# Reading a minibinder interface, edit by edit

The target is a stress-response A/B barrel domain-containing protein from Lentisphaera, and the sequence used may be one domain of it.

Target sequence: MKKLLFLCVVLLFVSCQSNRQPDPRIVHVVLTWLNEPTNEKHRNMVIKASEEFLKIPGVLDVGVGIPLMSDRDIVDDSFDVGIFLTFKTEEDLQAYIDHPDHQATVKLILKPLVKKIKVYDIVDL

Starting binder, a 92-residue minibinder: GQQKQQEEKQKKEEEFFEDEEEEDFEDNPDDREDSEDLLEKAFEAFMQLLKNRRNGGGYSPSSYRKLNAEFRQVMEAFAKLYQQAKQKKQQQ

Backbone model:
């Protein structure tokens, strides 16, 4: 009886001390402009290489695609391939940046095919 | 520290690679082989290399060194083919 009651109290304290706020997440957004924007083979190489980033430890999600074209003046649809990745922590983002598969993909695939990138790192509160 | 040493190695590798790419014009195939086809084959080989390394276990510094050696050879092939394709497009 007393041991069971103590276990229930300990479990309740653990639940009460659980974080009320969600853990921050990191969203890593990369917009790319191709050297040859009309070359569909190059575009597909960038897309397929970026999809493989999901398999790097610490990467929670990967989205890769093309701009949604818009007649709204505030929409920047000038990029050729957009990429986003999500991570639980800044340490996980840094581990992705330092990962050999990421570094090799950047040097072998992205650098020869892409003339410009823009990167946004966002803390999702 | 070790961080500074790693950054210096990365910078030197990029500079050395770019310099060698610009100086190597000896291979000029007369039959006008499709440089896009060679680029696609090299891309497929790289993607297969990534898959094989993931299936063979985790990633480690020693696995990265082996990837770097194969990476240098693939980078040299890509850079040569890409520069030849750019020059041909500019001439057309």
């Amino acid at each position: 009886m007393k041991k069971l009651l103590f276990l229930c109290v300990v479990l309740l304290f653990v639940s009460c001390q659980s974080n009320r706020q969600p853990d921050p997440r990191i969203v890593h957004v990369v917009l790319t402009w191709l050297n040859e924007p009309t070359n569909e083979k190059h575009r597909n190489m960038v897309i397929k290489a970026s999809e493989e980033f999901l398999k790097i430890p610490g990467v929670l999600d990967v989205g890769v695609g093309i701009p949604l074209m818009s007649d709204r003046d505030i929409v920047d649809d000038s990029f050729d391939v957009g990429i986003f990745l999500t991570f639980k922590t800044e340490e996980d983002l840094q581990a992705y940046i330092d990962h050999p598969d990421h570094q090799a993909t950047v040097k072998l695939i992205l650098k020869p095919l892409v003339k410009k990138i823009k990167v946004y790192d966002i803390v999702d509160l | 520290g070790q961080q500074k040493q790693q950054e210096e190695k990365q910078k030197k590798e990029e500079e050395f690679f770019e310099d060698e790419e610009e100086e190597d014009f000896e291979d000029n195939p007369d039959d006008r082989e499709d440089s896009e086809d060679l680029l696609e084959k090299a891309f497929e080989a790289f993607m297969q290399l990534l898959k094989n390394r993931r299936n063979g276990g985790g990633y480690s510094p020693s696995s990265y060194r082996k990837l770097n050696a194969e990476f240098r050879q693939v980078m040299e092939a890509f850079a040569k083919l890409y520069q030849q394709a750019k020059q041909k497009k500019q001439q057309q």

The site is largely helical and spans two stretches of the target, Asn35 to Lys55 and His99 to Leu113. It mixes hydrophobic side chains with acidic, basic and polar ones.

All structures and binding outcomes here come from computation, with no laboratory measurement. Each round edits the binder and compares the result with the reference, the best design so far. The first reference is the starting binder, which the model cannot place reliably on the target.

## Round 1: p.Phe71Met

What happens when methionine replaces Phe71 in the binder's third helix?

The modelled interface is essentially unchanged, and the reference stays. A flexible hydrophobic side chain replaces an aromatic one, but neither design docks reliably, so there are no contacts to compare.

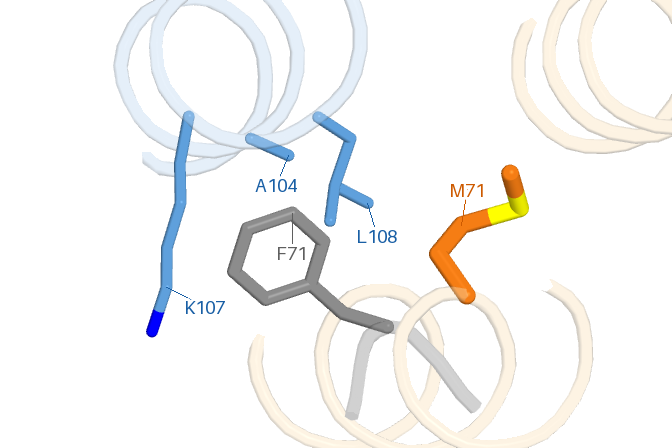
The p.Phe71Met edit near target Ala104, Lys107 and Leu108, with the old side chain gray, the new one orange and target residues blue. In every panel, a dashed line is a polar contact in that particular model; the text follows the consensus of the predictions, so the two can differ.

## Round 2: p.Leu50Glu

How does an acid fare at position 50, in the binder's second helix?

It is predicted to diminish binding and is dropped. Charge may be unwelcome in place of this leucine, though both placements are too uncertain to show why.

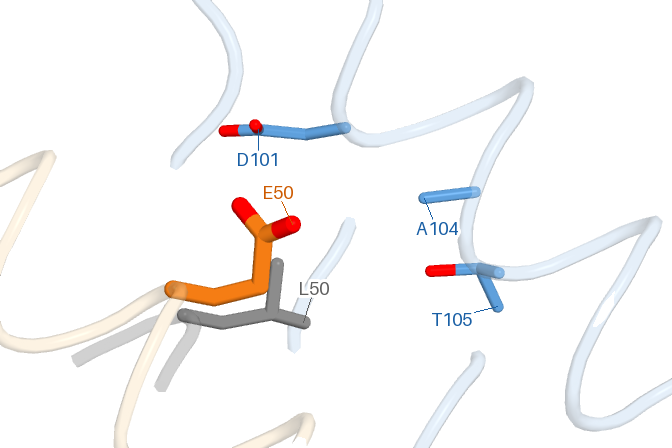
The p.Leu50Glu edit with target Asp101, Ala104 and Thr105.

## Round 3: p.Phe78Asn

What follows when a small amide replaces Phe78 in the third helix?

The modelled interface improves, and this design becomes the reference. The binder now has a credible position on the target. Asn78 only grazes target His42, so its own contacts hardly explain the gain.

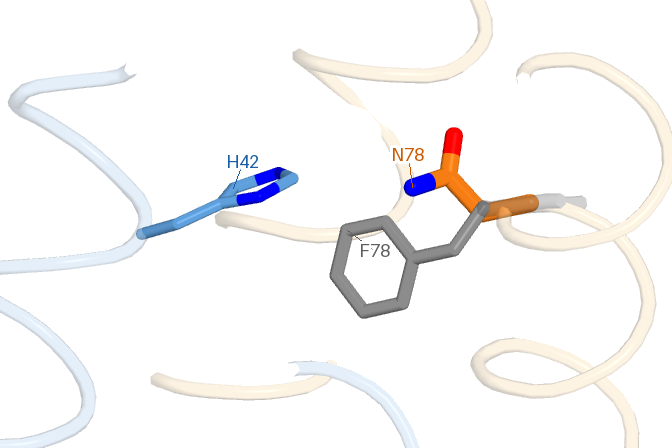
The p.Phe78Asn edit beside target His42, with the old binder laid onto the new pose.

## Round 4: p.Phe43Val

What does valine do at position 43 of the second helix?

This edit is predicted to diminish binding sharply and is discarded. Phe43 rests against target Met45, Lys48 and Ile109, whereas the valine variant has no dependable placement. Valine is probably too short to cover that patch, and its branched shape also suits helices poorly.

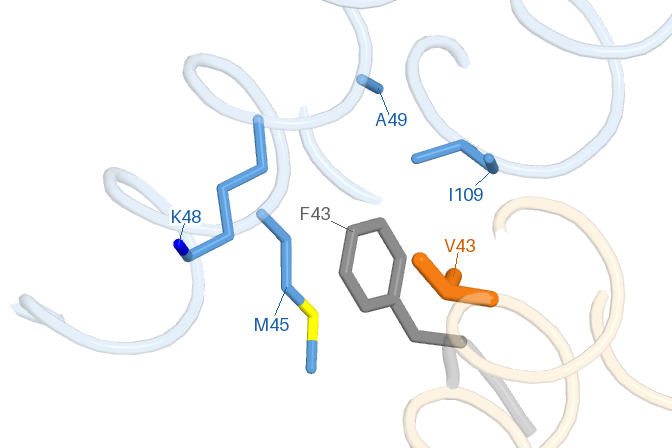
The p.Phe43Val edit with target Met45, Lys48, Ala49 and Ile109.

## Round 5: p.Glu13Lys + p.Arg54Ser

What comes of reversing a charge in the first helix and removing one in the second?

The modelled interface deteriorates, so the reference holds. Glu13 has no lasting target contact. Arg54 forms a salt bridge with target Glu52 and lies against target Lys55 despite their like charges. The variant no longer docks convincingly. Losing the bridge is a plausible cause, but the edits are not tested separately.

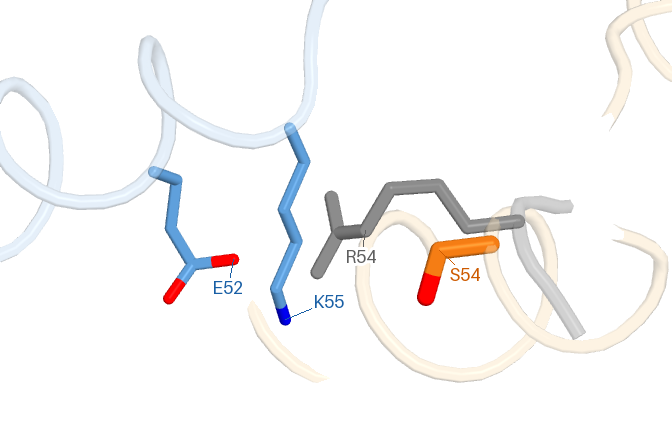
The p.Arg54Ser edit with target Glu52 and Lys55.

## Round 6: p.Asn68Gln + p.Met75Glu

How does the third helix respond to a longer amide and a new acid?

The pair is predicted to boost binding, and both edits enter the reference. Asn68 lies against target Leu108, while Gln68 only brushes it and target Lys107. Met75 contacts target Ile109, Pro112 and Leu113, while Glu75 has no steady partner.

The binder also shifts. Its Leu50, Arg53 and Leu67 gain packing against target Glu52, Asp101 and Leu108, respectively. Its Asp37 loses a salt bridge to target Lys41, and its Glu40 and Met47 leave target Met45 and Ala49. The benefit may lie in this repositioning, since both edited residues lose contact.

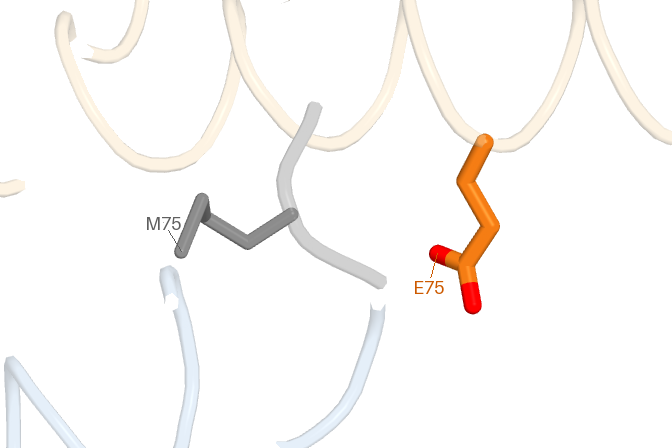
The p.Met75Glu edit, with the old binder laid onto the new pose and no target residue close enough to draw.

## Round 7: p.Glu22Ala + p.Glu36Ser

What is the effect of removing two acids, one in a loop and one in the second helix?

The modelled interface deteriorates, and neither edit is kept. Glu22 has no regular target contact. Binder Glu36 packs against and hydrogen-bonds to target His42, although it sits near the like charge of target Glu36. The variant's placement is uncertain, perhaps because serine is too short to preserve that bond.

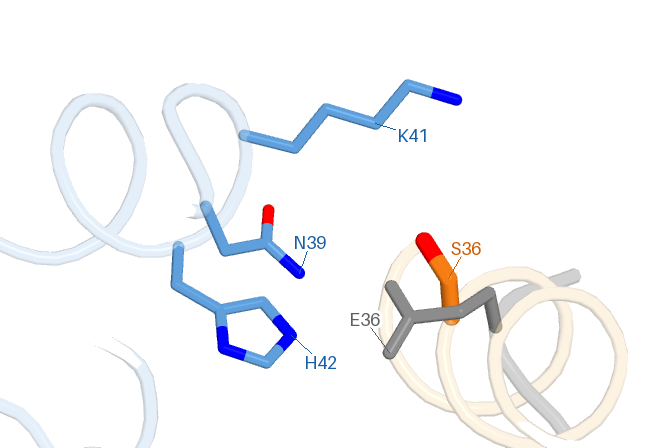
The p.Glu36Ser edit with target Asn39, Lys41 and His42.

## Round 8: p.Leu50Ala + p.Arg53Leu + p.Phe71Asp

What happens when three edits span the second and third helices?

Together they are predicted to diminish binding greatly and are set aside. In the reference, Leu50 contacts target Glu52 and Asp101, Arg53 forms a salt bridge with that aspartate, and Phe71 covers target Leu108 and Ile109. The variant loses its defined position. Shrinking a side chain, neutralizing another and bringing an acid to a hydrophobic patch could each contribute.

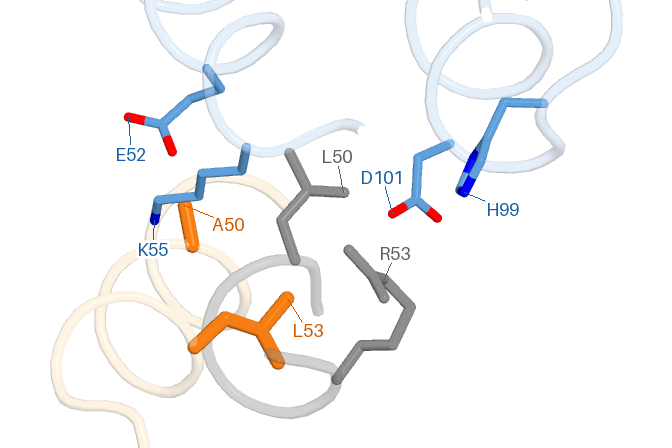
The p.Leu50Ala and p.Arg53Leu edits with target Glu52, Lys55, His99 and Asp101.

## Round 9: p.Lys9Glu + p.Glu36Asp

How does a charge reversal in the first helix combine with a shorter acid at position 36?

The modelled interface deteriorates, leaving the reference in place. Lys9 hydrogen-bonds to target Gln94, a link Glu9 lacks. Asp36 gives up the glutamate's packing against target His42 but hydrogen-bonds to both it and target Asn39. The contacts alone cannot say which edit matters.

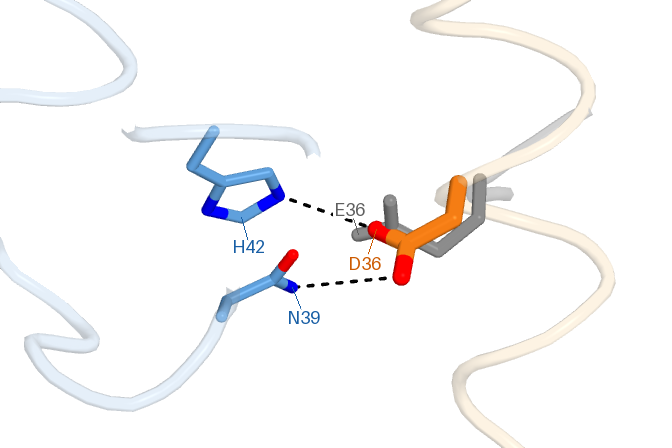
The p.Glu36Asp edit with target Asn39 and His42.

## Round 10: p.Glu36Asp

What does the shorter acid do alone?

It is predicted to diminish binding and is not retained. Glutamate packs against and hydrogen-bonds to target His42, whereas aspartate here makes only glancing contact. Both carry the same charge, so glutamate's extra methylene probably provides useful reach and packing.

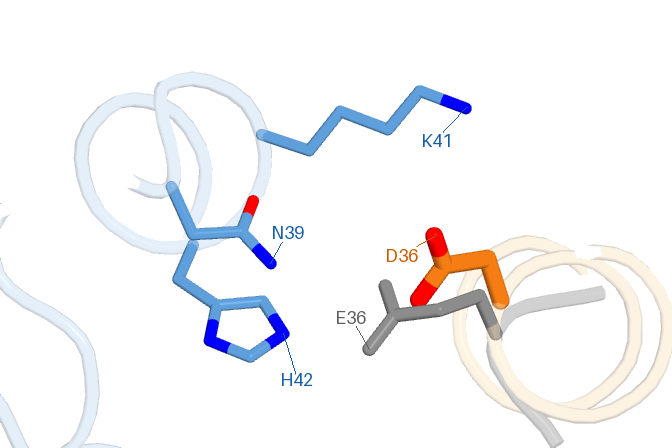
The p.Glu36Asp edit with target Asn39, Lys41 and His42.

## Round 11: p.Phe16Ser

How does serine compare with Phe16 in the first helix?

The modelled interface holds about level, and the reference is unchanged. Phe16 leans on target Lys111, while serine makes no persistent contact. That packing apparently contributes little.

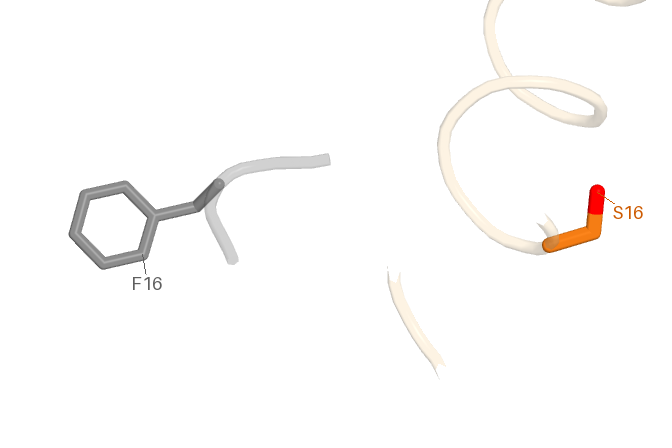
The p.Phe16Ser edit, with the old binder laid onto the new pose and no target residue near enough to draw.

## Round 12: p.Phe16Tyr + p.Leu50Asn

What results from making both of these hydrophobic residues more polar?

The combination is predicted to diminish binding and is dropped. Tyr16 loses the contact with target Lys111. Asn50 still meets target Glu52 and adds a hydrogen bond involving the backbone with target Lys55, but leaves target Asp101. Binder Arg54 also loses its bridge to target Glu52. Since round 11 tolerates losing the Phe16 contact, position 50 is the likelier cause.

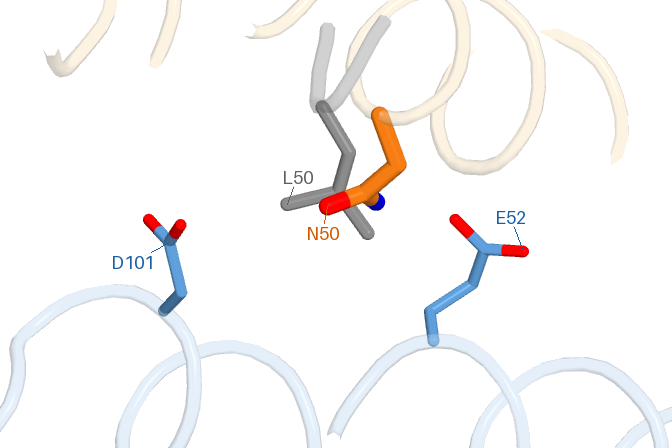
The p.Leu50Asn edit with target Glu52 and Asp101.

## Round 13: p.Phe16Ile + p.Phe25Lys + p.Arg53Lys

What happens when two phenylalanines are replaced and lysine stands in for Arg53?

The modelled interface deteriorates, so none of these is carried forward. Ile16 scarcely reaches target Lys111, and loop position 25 has no steady target contact either way. Lys53 keeps the salt bridge to target Asp101 without arginine's packing, while binder Met47 gains contact with target Lys48. Arginine's broad, flat tip may fit better, though this round does not isolate it.

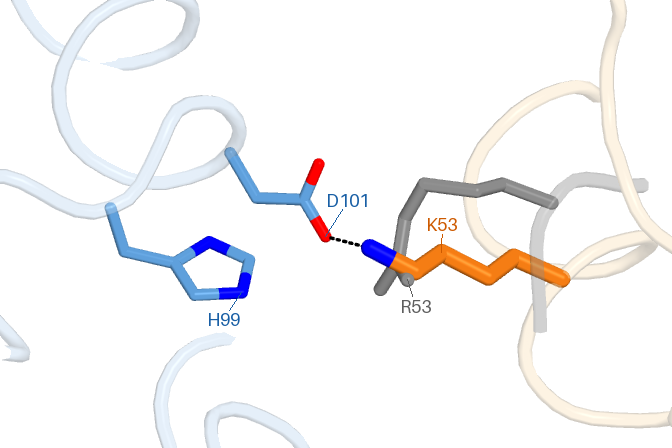
The p.Arg53Lys edit with target His99 and Asp101.

## Round 14: p.Lys12Glu + p.Glu44Asp + p.Asn78Phe

How does the binder fare with a charge reversal, a shorter acid and phenylalanine back at position 78?

The modelled interface improves, and all three edits join the reference. Positions 12 and 44 have no stable target contact before or after. Asn78 has none in the previous reference either, but Phe78 packs against target His42. As the binder shifts, its Glu36 gains a hydrogen bond to target Asn39 and its Glu75 meets target Lys111.

The ring may help, though the credit belongs to the set. Removing it is favorable in round 3, which suggests that its value depends on the surrounding sequence and pose.

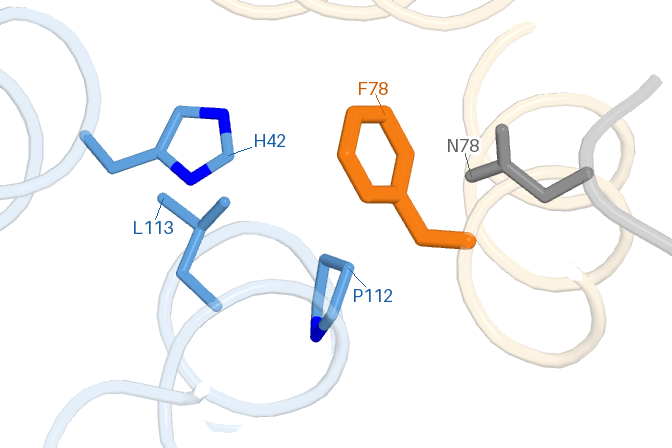
The p.Asn78Phe edit with target His42, Pro112 and Leu113, the old binder laid onto the new pose.

## Round 15: p.Arg32Lys + p.Glu36Asp

What do two charge-preserving edits do in the second helix?

They are predicted to diminish binding markedly, and the reference stands. Arg32 forms a salt bridge with target Glu36, while binder Glu36 hydrogen-bonds to target Asn39 and His42. The variant cannot be placed with confidence. As in round 10, side-chain geometry seems to matter beyond charge.

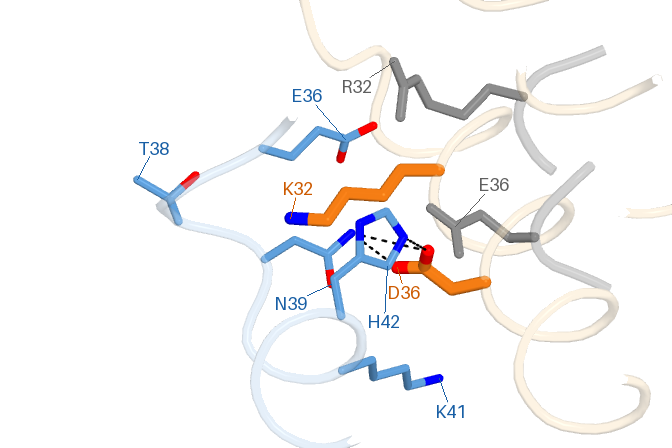
The p.Arg32Lys and p.Glu36Asp edits with target Glu36, Thr38, Asn39, Lys41 and His42.

## Round 16: p.Arg32Asn + p.Phe43Tyr + p.Arg53Pro

How does the second helix respond to an amide, an added hydroxyl and a proline?

The modelled interface deteriorates severely, and the edits are discarded. Arg32 and Arg53 pair with target Glu36 and Asp101, and Phe43 sits on target Met45 and Ile109. No reliable pose remains. Both charges are gone, the hydroxyl may suit a hydrophobic patch poorly, and proline may distort the helix, but these effects cannot be separated.

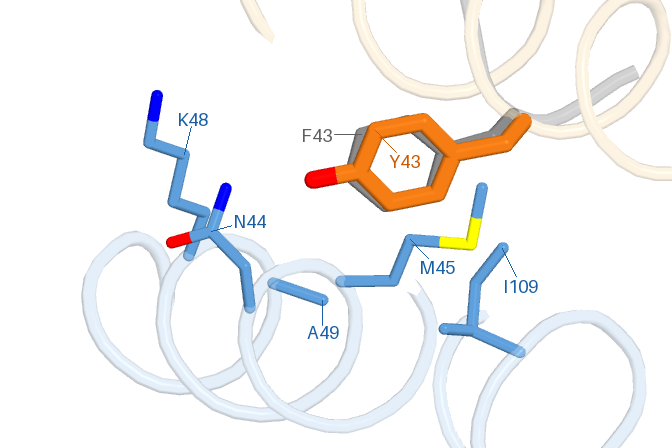
The p.Phe43Tyr edit with target Asn44, Met45, Lys48, Ala49 and Ile109.

## Round 17: p.Phe71Lys + p.Glu75Asp

What follows from lysine at position 71 and a shorter acid at 75?

This pair is predicted to diminish binding substantially and is left behind. Phe71 covers target Leu108 and Ile109, and Glu75 forms a salt bridge with target Lys111. The variant's docking is uncertain. Lysine probably mismatches the hydrophobic surface, and aspartate may fall short of its partner.

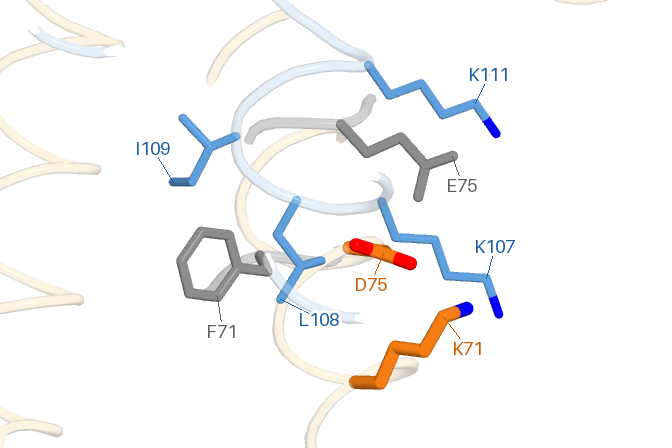
The p.Phe71Lys and p.Glu75Asp edits with target Lys107, Leu108, Ile109 and Lys111, the variant laid onto the earlier design's pose.

## Round 18: p.Lys11Ala + p.Phe78Tyr

What happens with alanine in the first helix and a hydroxyl on the ring at position 78?

The modelled interface improves greatly, and this design becomes the reference. Neither residue at position 11 holds a target contact. Tyr78 retains the packing against target His42 and adds a hydrogen bond to it. The binder shifts, bringing its Tyr82 against target Glu36 with another hydrogen bond, while its own Glu36 stops packing against target His42. Tyrosine's mix of ring and hydroxyl plausibly drives the gain, although it is not tested alone.

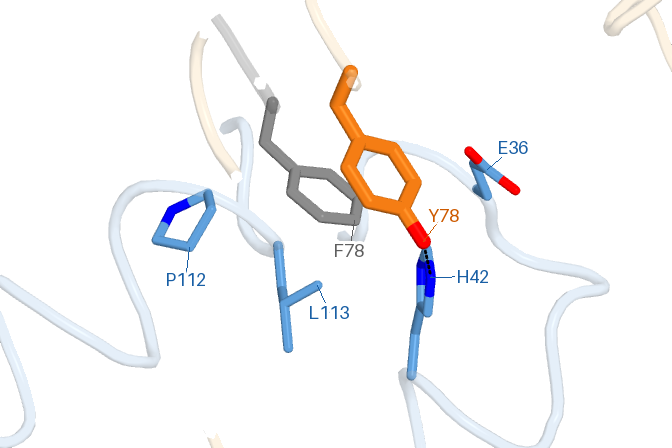
The p.Phe78Tyr edit with target Glu36, His42, Pro112 and Leu113.

## The resulting design

The round 18 design is the best overall, with a confidently modelled interface and far better predicted binding than the start. It carries p.Lys11Ala + p.Lys12Glu + p.Glu44Asp + p.Asn68Gln + p.Met75Glu + p.Phe78Tyr.

Final binder sequence: GQQKQQEEKQAEEEEFFEDEEEEDFEDNPDDREDSEDLLEKAFDAFMQLLKNRRNGGGYSPSSYRKLQAEFRQVEEAYAKLYQQAKQKKQQQ

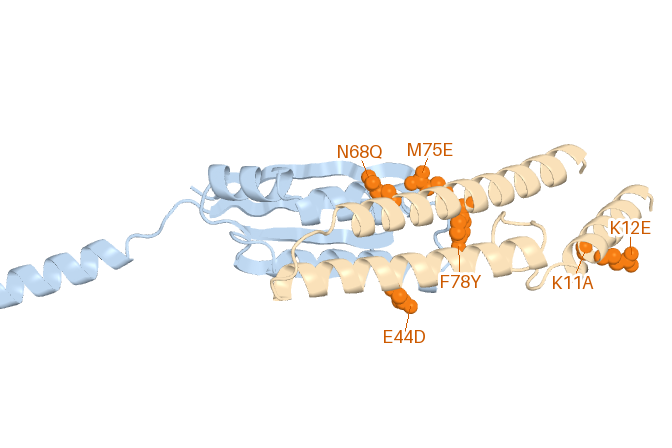
The whole final complex, with the target pale blue, the binder pale orange and side chains that differ from the start as orange spheres.

## What this target wants from a binder

The predictions favor a hydrophobic center supplied by the binder's second and third helices. Binder Leu39, Phe43, Phe46, Tyr64, Leu67 and Phe71 together cover target Met45, Ala104, Leu108, Ile109 and Leu113. Nearby, binder Met47 and Leu50 lie against target Glu52. Of these, only positions 43, 50 and 71 are tested by edits.

Around that center, the model favors long charged side chains: binder Arg32, Arg53 and Arg54 for target Glu36, Asp101 and Glu52, binder Glu75 for target Lys111, and binder Glu36 for target Asn39. Binder tyrosines at 59, 78 and 82 add packing and hydrogen bonds, the last to target Asp101, His42 and Glu36, respectively.

The clearest edits to avoid, each unfavorable alone in the predictions, are valine at binder position 43, glutamate at 50 and aspartate at 36. Combined edits also argue against a charge at 71 and against replacing the interface arginines, even with lysine.